Nanobody mutations against an EthD family reductase

The target is an EthD family reductase from Betaproteobacteria.

Target sequence: MIKVVSLWALPAGMSEDEFESWYVGKHIGDAQKIPGLRRYTVNRVVPEERANTRFYRMAELGFDTMDAARAAFESEEWRYAFADAKRYIGEFMRFYFDSTDIKR

Starting nanobody, numbered sequentially like the target: QVQLQESGGGLVQAGGSLRLSCVASGRSISTDAMVWFRQAPGKERKFVAAILDESLFYAESVKGRFTISRDNAKNTVHLQMNSLKPEDTAVYYCHSYDPSSYEEYWGKGTQVTVSS

Predicted starting complex, target first:
């Protein structure tokens, strides 16, 4: 499985409440519509660790192949979601991983 | 057309509980992102809690004290507020967002006042 990881910092001067309002109230729903998405996990840095990183949220998106992941991020659904995210993105990084789950 | 109506606000002593309801009319909210906000006098509107499908989200200031839930049969979202504090005093607003239409709606709010 290909796992895409997106890391987001809060924009300077934006409160967690303002970001969360938009992120959970709108962005997650919009992002769920991208084609080929198999898994979607949203993560928030735990409060006691906020001082140890400039990032605030991390998303994990699962796809069957690298081609599926690329098509998703070139889709109209993603273009809308990302354009809508413009004022809510501080620092942003995206990584593509070949992911293996280790059974317990 | 589409309307959101909050209810259940009122005056309560610190440590008490209230249950807010947001009833939608004009469309089903079963697939919407439903959010509770609150606004204290002279302050900006703040995120409280949200529900999207089965996923629940809470502001840190209310975690463990407030519970959001959805009753799709009644087209209603609830906010159960326990262990209320004076700083929870605000007008509470219900908000819906439909990702399929990109439409959003706001209720008119319900006043919650927590006395010490």
């Amino acid at each position: 499985m290909i796992k895409v990881v997106s890391l987001w910092a809060l924009p300077a001067g934006m409160s967690e409440d303002e970001f969360e309002s938009w992120y959970v109230g709108k962005h997650i729903g919009d992002a769920q519509k991208i084609p080929g998405l198999r898994r979607y996990t949203v993560n928030r840095v735990v409060p006691e660790e906020r001082a140890n990183t400039r990032f605030y949220r991390m998303a994990e998106l699962g796809f069957d192949t690298m081609d599926a992941a690329r098509a998703a991020f070139e889709s109209e659904e993603w273009r809308y979601a990302f354009a809508d995210a413009k004022r809510y993105i501080g620092e942003f990084m995206r990584f593509y991983f070949d992911s293996t789950d280790i059974k317990r | 057309q589409v309307q959101l109506q909050e209810s259940g606000g009122g005056l309560v002593q610190a440590g008490g509980s209230l249950r807010l309801s947001c009833v939608a009319s004009g469309r089903s909210i079963s697939t919407d992102a439903m959010v509770w906000f609150r606004q204290a006098p002279g302050k900006e509107r703040k995120f409280v809690a949200a529900i999207l499908d089965e996923s629940l989200f809470y502001a840190e200031s209310v975690k463990g004290r407030f519970t959001i839930s959805r009753d799709n049969a009644k087209n209603t979202v609830h906010l159960q507020m326990n262990s209320l504090k004076p700083e929870d005093t605000a007008v509470y607003y219900c908000h819906s967002y439909d990702p399929s239409s990109y439409e959003e709606y706001w209720g008119k709010g319900t006043q919650v006042t927590v006395s010490s």

All structures and binding effects described here come from computed predictions rather than measurements.

Problem. The starting nanobody is the baseline, the best design so far. Its F57, in CDR2, packs against target V24, I28 and V42, while S100, in CDR3, grazes target K33. Assume F57D/S100A were introduced. Is binding predicted to drop?

Solution. Yes, it is predicted to drop sharply, and no reliable complex emerges. Aspartate probably suits this hydrophobic patch poorly, since burying a charge is costly, though S100A may contribute.

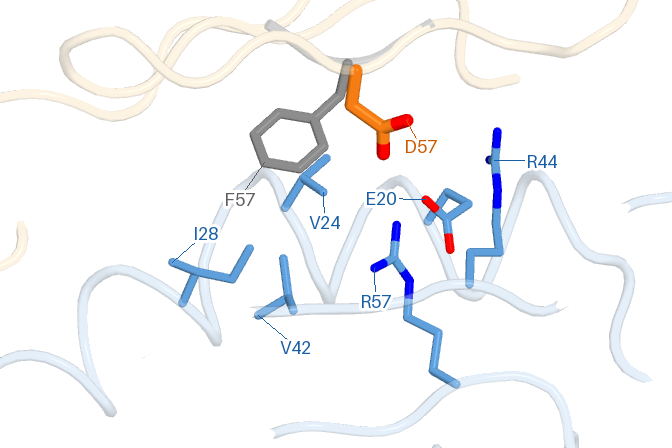
F57D overlaid on the baseline pose near target V24, I28 and V42, with the old side chain gray, the new one orange and target residues blue. The close-ups each come from a single predicted structure, whose polar contacts are dashed; the description keeps to bonds found in a majority of the models.

Problem. In CDR3, Y97 lies against target K26 and D30, hydrogen-bonding to D30. Y102 hydrogen-bonds to target K33 and rests on target Y80. Is Y97Q/Y102H predicted to be harmful or helpful?

Solution. Very harmful, apparently, leaving the binding position uncertain. Both replacements can form hydrogen bonds, but may lack tyrosine's reach and broad packing surface.

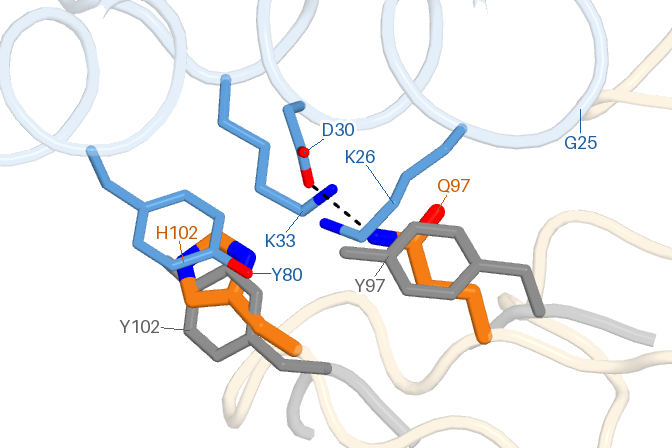
Y97Q/Y102H near target K26, D30, K33 and Y80.

Problem. F57 covers the target's hydrophobic patch, and Y102 spans target K33 and Y80. Is the F57I/Y102M mutant predicted to hold the target more tightly?

Solution. Seemingly not; its modelled grip loosens greatly, with no dependable placement. Giving up both aromatic rings and the tyrosine hydroxyl together may cost too much.

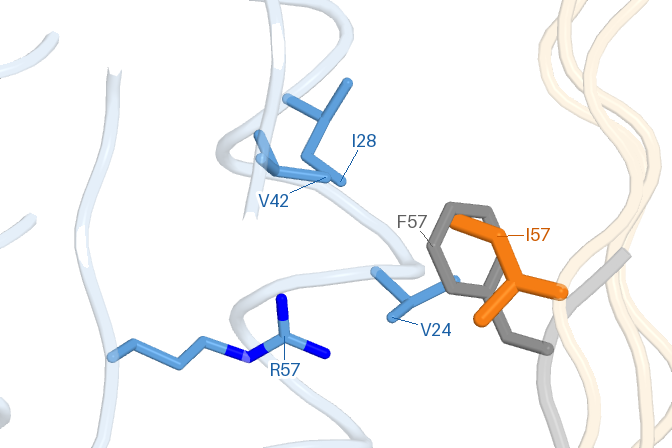
F57I near target V24, I28 and V42.

Problem. In CDR2, L52 packs against target I28, and L56 makes no lasting contact. Indicate whether L52V/L56T raises, lowers or preserves predicted binding.

Solution. It raises predicted binding, and this mutant becomes the baseline. V52 only brushes target V24, I28 and Q32, and T56 stays clear. Framework K46 and E60 lose their packing on target D17 and P47, respectively. These contacts do not explain the gain.

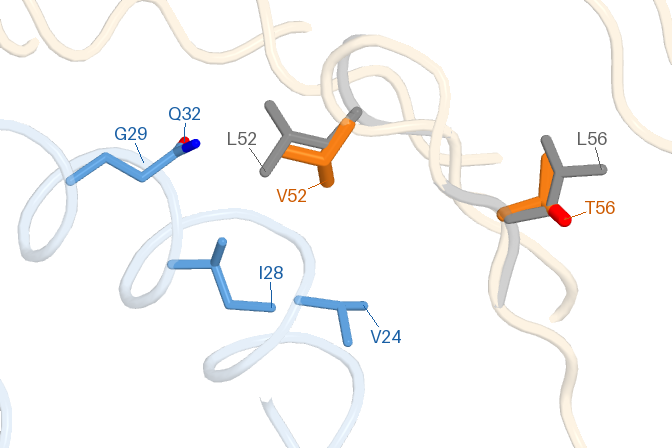
L52V/L56T with target V24, I28 and Q32.

Problem. A50, in CDR2, sits against target V24. P99, in CDR3, rests on target G29 and forms a backbone hydrogen bond with target K33. Assume A50I/P99L were introduced. Is binding predicted to drop?

Solution. Yes, a steep drop is predicted, without a credible pose. Both side chains grow where the nanobody lies close to a target helix, so crowding is plausible.

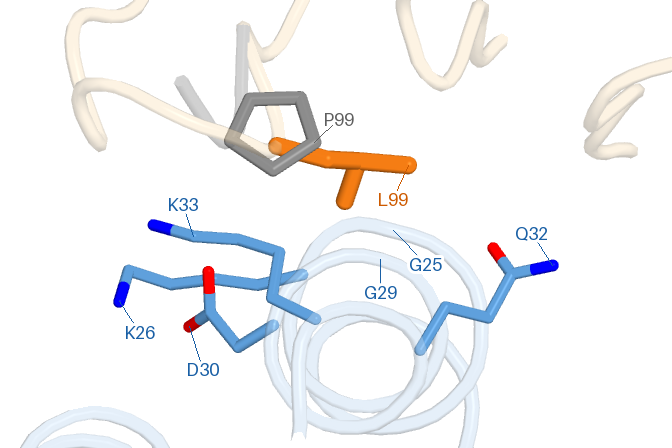
P99L overlaid on the baseline pose near target G29 and K33.

Problem. P99 touches target G29 and K33, and Y102 touches target K33 and Y80. Is P99L/Y102F expected to be harmful or helpful?

Solution. Apparently very harmful, as the model finds no convincing fit. Leucine again may crowd the helix, but phenylalanine also lacks the hydroxyl that can bond to target K33, so the causes cannot be separated.

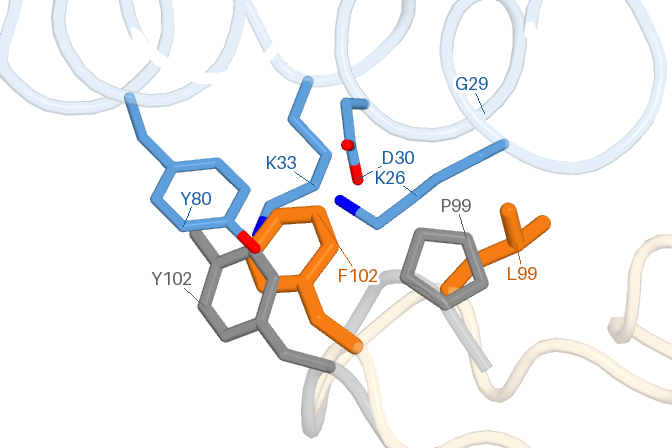
P99L/Y102F overlaid on the baseline pose near target G29, K33 and Y80.

Problem. A33, in CDR1, packs against target G25, while D53, in CDR2, has no steady partner. Does the A33V/D53L mutant hold the target more tightly in the prediction?

Solution. Seemingly yes, and it is the new baseline. V33 still meets target G25 and L53 grazes target Q32, although the nanobody's F47 and A50 lose contact with target E20 and V24, respectively. Valine may better fill the space over glycine, which has no side chain, but neither mutation can be credited alone.

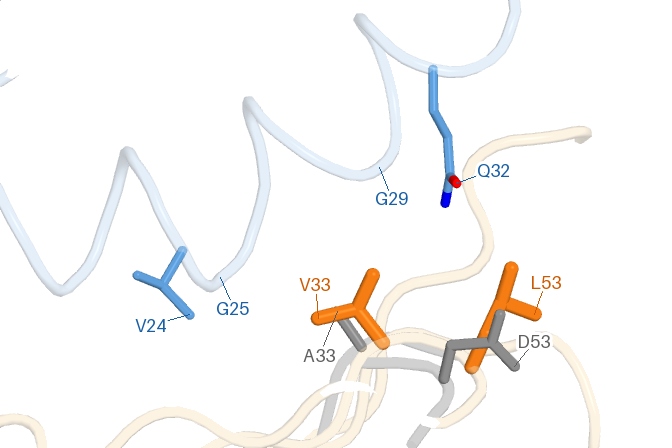
A33V/D53L near target G25 and Q32.

Problem. L53 skims target Q32, and Y102 engages target K33 and Y80. Indicate whether L53I/Y102P raises, lowers or preserves expected binding.

Solution. It greatly lowers expected binding, and the pose becomes unreliable. Proline is the likelier cause, since it offers no long side chain and could distort CDR3.

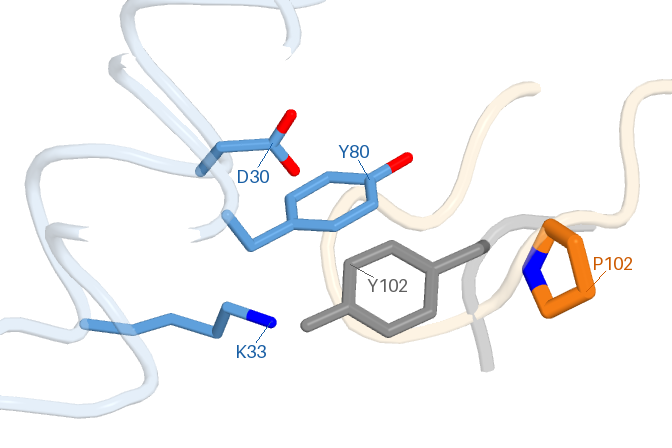
Y102P overlaid on the baseline pose near target K33 and Y80.

Problem. L53 has only its light touch on target Q32, whereas F57 covers target V24, I28 and V42. Assume L53S/F57I were introduced. Is binding predicted to drop?

Solution. No, it is predicted to stay about level, so the baseline stands. S53 still grazes target Q32, and I57 packs only on target V24. New framework contacts, K46 with target D17 and F47 with target E20 and the S21 region, may compensate. The earlier F57I/Y102M loss therefore probably involved Y102M or the older background.

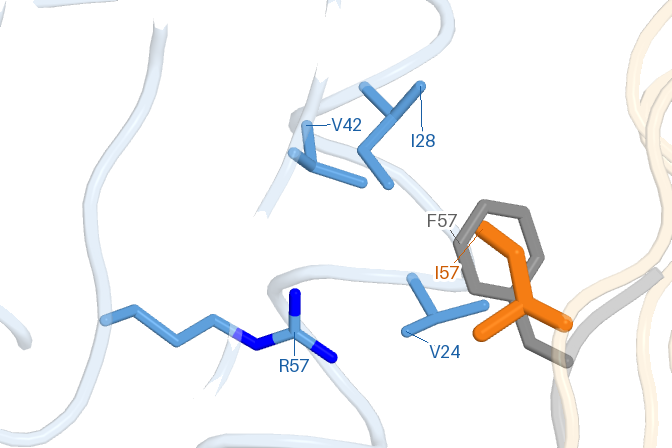
F57I beside target V24, I28 and V42.

Problem. V35, in CDR1, barely reaches target G25. Y97 now both packs against and hydrogen-bonds to target K26 and D30. Is V35Y/Y97H predicted to be harmful or helpful?

Solution. Strongly harmful, apparently. The modelled nanobody shifts to a different pose, with Y35 against target K86 and H97 packing on target F82 and bonding to K86. Added bulk at 35 and shorter reach at 97 could each upset the original fit.

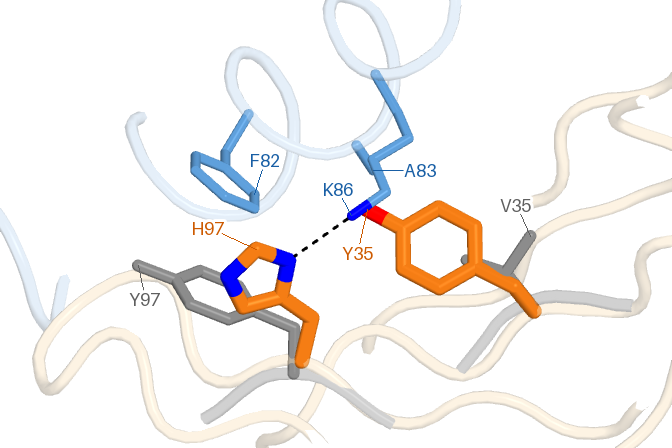
V35Y/Y97H near target F82 and K86, with the old binder overlaid on the new pose.

Problem. F57 occupies the target's hydrophobic patch, and P99 lies against target G29 and K33. Is the F57L/P99A mutant expected to hold on more tightly?

Solution. Seemingly not; its predicted grip stays similar, and the baseline is kept. L57 just brushes target I28 and V42, while A99 packs on target G29 and K33. Framework contacts rearrange, V33 leaves target G25, and Y102 loses its hydrogen bond. Alanine's tolerance suggests that smallness matters more at 99 than proline's ring.

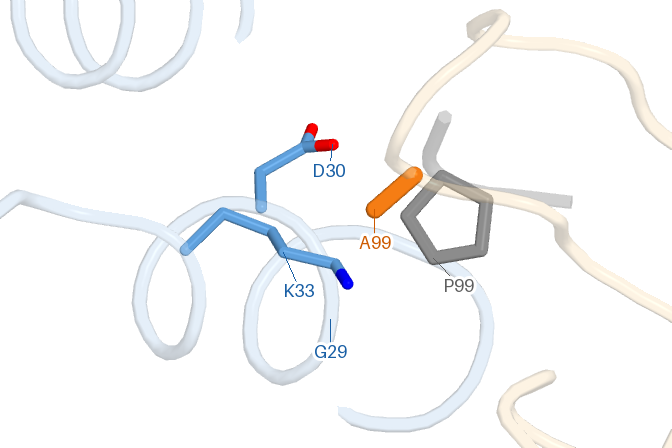
P99A beside target G29 and K33.

Problem. V33 sits over target G25, and Y102 bonds to target K33 while resting on Y80. Indicate whether V33A/Y102R raises, lowers or preserves predicted binding.

Solution. It roughly preserves predicted binding and is not carried forward. A33 keeps the contact with target G25. R102 still packs on target Y80 and forms a salt bridge with target E76, but Y97 loses its hydrogen bond to target K26. Arginine's long chain and positive tip seem to offer a workable alternative to tyrosine.

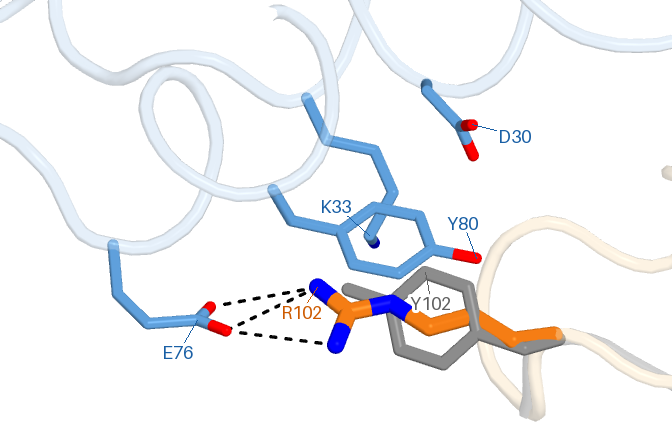
Y102R among target K33, E76 and Y80.

Problem. V33 packs on target G25, and F57 on target V24, I28 and V42. Assume V33D/F57L were introduced. Is binding predicted to drop?

Solution. Yes, it is predicted to fall a long way. D33 only skims target G29, L57 hardly reaches target I28 and V42, and P99 loses its backbone bond to target K33. Because F57L was tolerated alongside P99A, suspicion falls on aspartate, whose charge has no evident partner here.

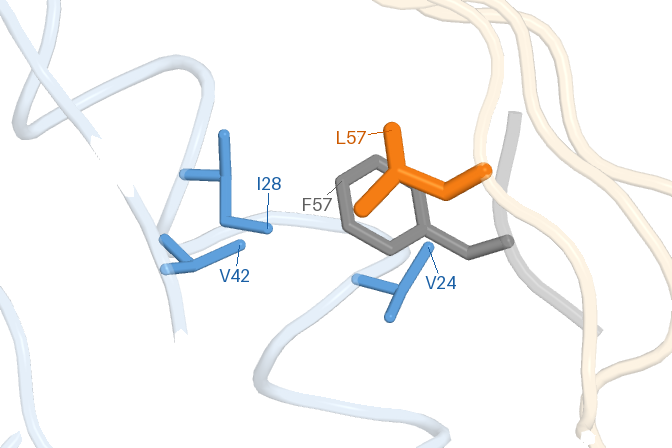
F57L near target V24, I28 and V42.

Problem. V33 faces target G25, and Y97 holds target K26 and D30. Is V33Q/Y97L expected to be harmful or helpful?

Solution. Severely harmful, apparently, with no trustworthy arrangement predicted. Glutamine may be too long and polar for the space over the glycine, and leucine cannot reproduce tyrosine's side-chain hydrogen bonds.

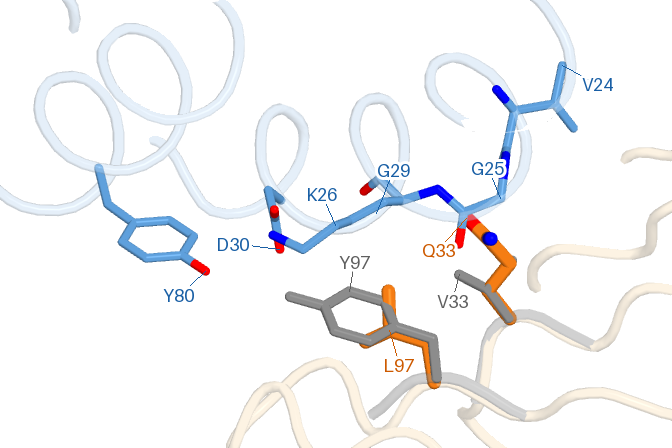
V33Q/Y97L overlaid on the baseline pose near target G25, K26 and D30.

Problem. Y97 bonds to target K26 and D30, and Y102 contacts target K33 and Y80. Is the Y97S/Y102H mutant predicted to grip more tightly?

Solution. Seemingly not; its modelled hold is much looser. S97 merely brushes target G25 and K26. H102 keeps packing on target Y80 and bonds to target D30, while P99 loses its backbone bond. Serine retains a hydroxyl but is probably too short to use it as tyrosine does.

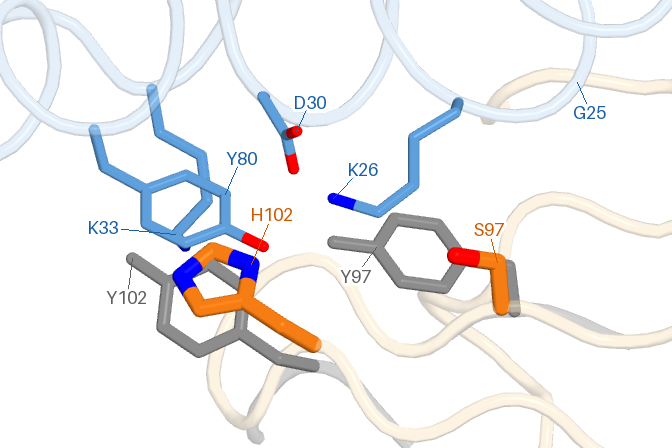
Y97S/Y102H near target K26, D30 and Y80.

Problem. Y97 lies across target K26 and D30, and S100 lightly touches target K33. Indicate whether Y97D/S100Y raises, lowers or preserves predicted binding.

Solution. It lowers predicted binding markedly, and the pose changes. D97 packs on target F82 and forms a salt bridge with target K86, while Y100 meets target R70, F73, E74 and R94. Repulsion between D97 and target D30 may disfavor the original site, and the new contacts evidently do not compensate.

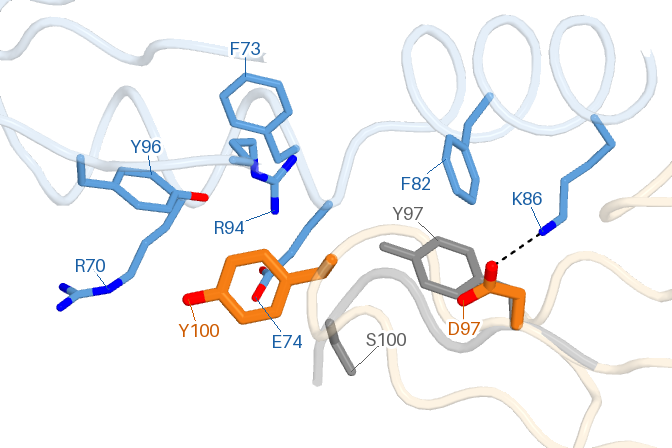
Y97D/S100Y near target R70, F73, F82 and K86, with the old binder overlaid on the new pose.

Problem. Y97 engages target K26 and D30, and Y102 engages target K33 and Y80. Assume Y97Q/Y102G were introduced. Is binding predicted to drop?

Solution. Yes, it is predicted to drop, though less steeply than with the other Y97 mutants. In an altered pose, Q97 packs on target F82 and bonds to target K86, and G102 has no steady contact. Losing both rings probably leaves CDR3 too little hold on its original site.

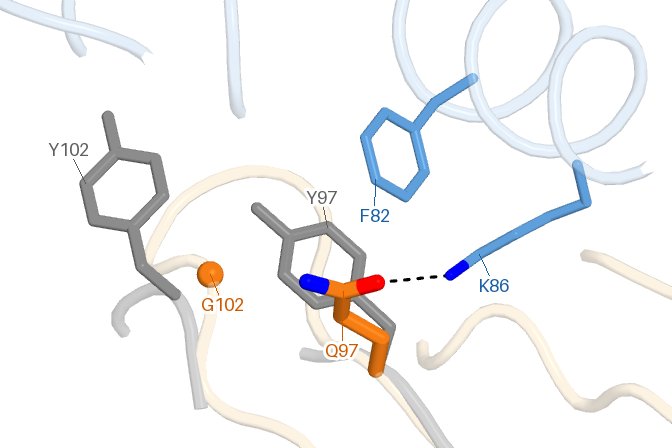
Y97Q/Y102G near target F82 and K86, with the old binder overlaid on the new pose.

Problem. V35 grazes target G25, and Y97 packs and bonds at target K26 and D30. Is V35F/Y97L predicted to be harmful or helpful?

Solution. Very harmful, apparently, and the model cannot place the nanobody with confidence. The lost tyrosine bonds are a likely cause, and phenylalanine may add crowding at 35.

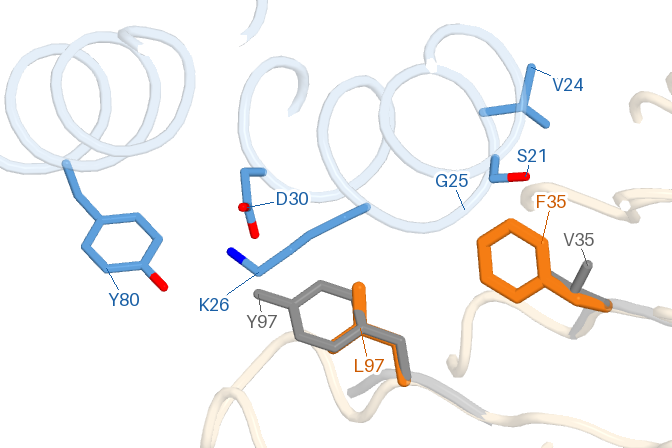
V35F/Y97L overlaid on the baseline pose near target G25, K26 and D30.

Problem. V52 brushes target V24, I28 and Q32, and Y102 contacts target K33 and Y80. Is the V52L/Y102R mutant predicted to hold on more tightly?

Solution. Seemingly yes, and it becomes the baseline. L52 packs on target I28 again, and R102 pairs with target E76 while resting on Y80. S100 gains a hydrogen bond to target K33 as P99 loses one, and F47 gains a backbone bond with target S21. Fuller packing and the salt bridge may both help, though neither mutation is tested alone.

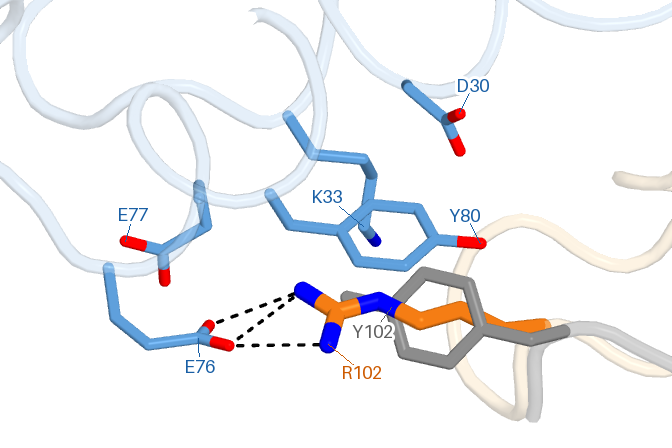
Y102R with target K33, E76 and Y80.

This mutant is the best overall. It differs from the start by A33V/D53L/L56T/Y102R and is predicted to bind far better, with a confidently modelled interface.

Final nanobody: QVQLQESGGGLVQAGGSLRLSCVASGRSISTDVMVWFRQAPGKERKFVAAILLESTFYAESVKGRFTISRDNAKNTVHLQMNSLKPEDTAVYYCHSYDPSSREEYWGKGTQVTVSS

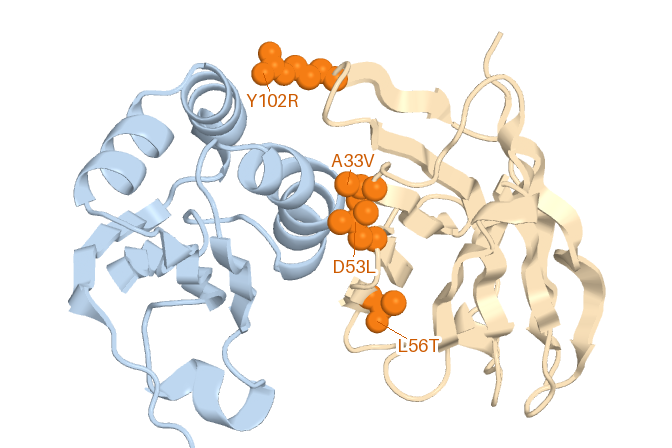
The final complex, with the target pale blue, the nanobody pale orange and side chains that differ from the start as orange spheres.

The predictions favor keeping Y97 against target K26 and D30, since every mutant replacing it fares worse, albeit always with a second mutation. At 102 they favor a long side chain that rests on target Y80 and has a polar tip: arginine reaching target E76, or tyrosine reaching target K33. Positions 33 and 99, over target G25 and G29, appear to need compact nonpolar residues, valine or alanine at 33 and proline or alanine at 99.

Hydrophobic side chains at 52 and 57 suit the patch formed by target V24, I28 and V42, with F57 covering it most fully. The framework completes the modelled interface: F37 and F47 pack around target S21, and K46 and E60 form salt bridges with target D17 and R44, respectively. Within the pairs tried, the predictions disfavor aspartate at 33, 57 or 97, glutamine at 33, added bulk at 35, 50 or 99, and proline or glycine at 102.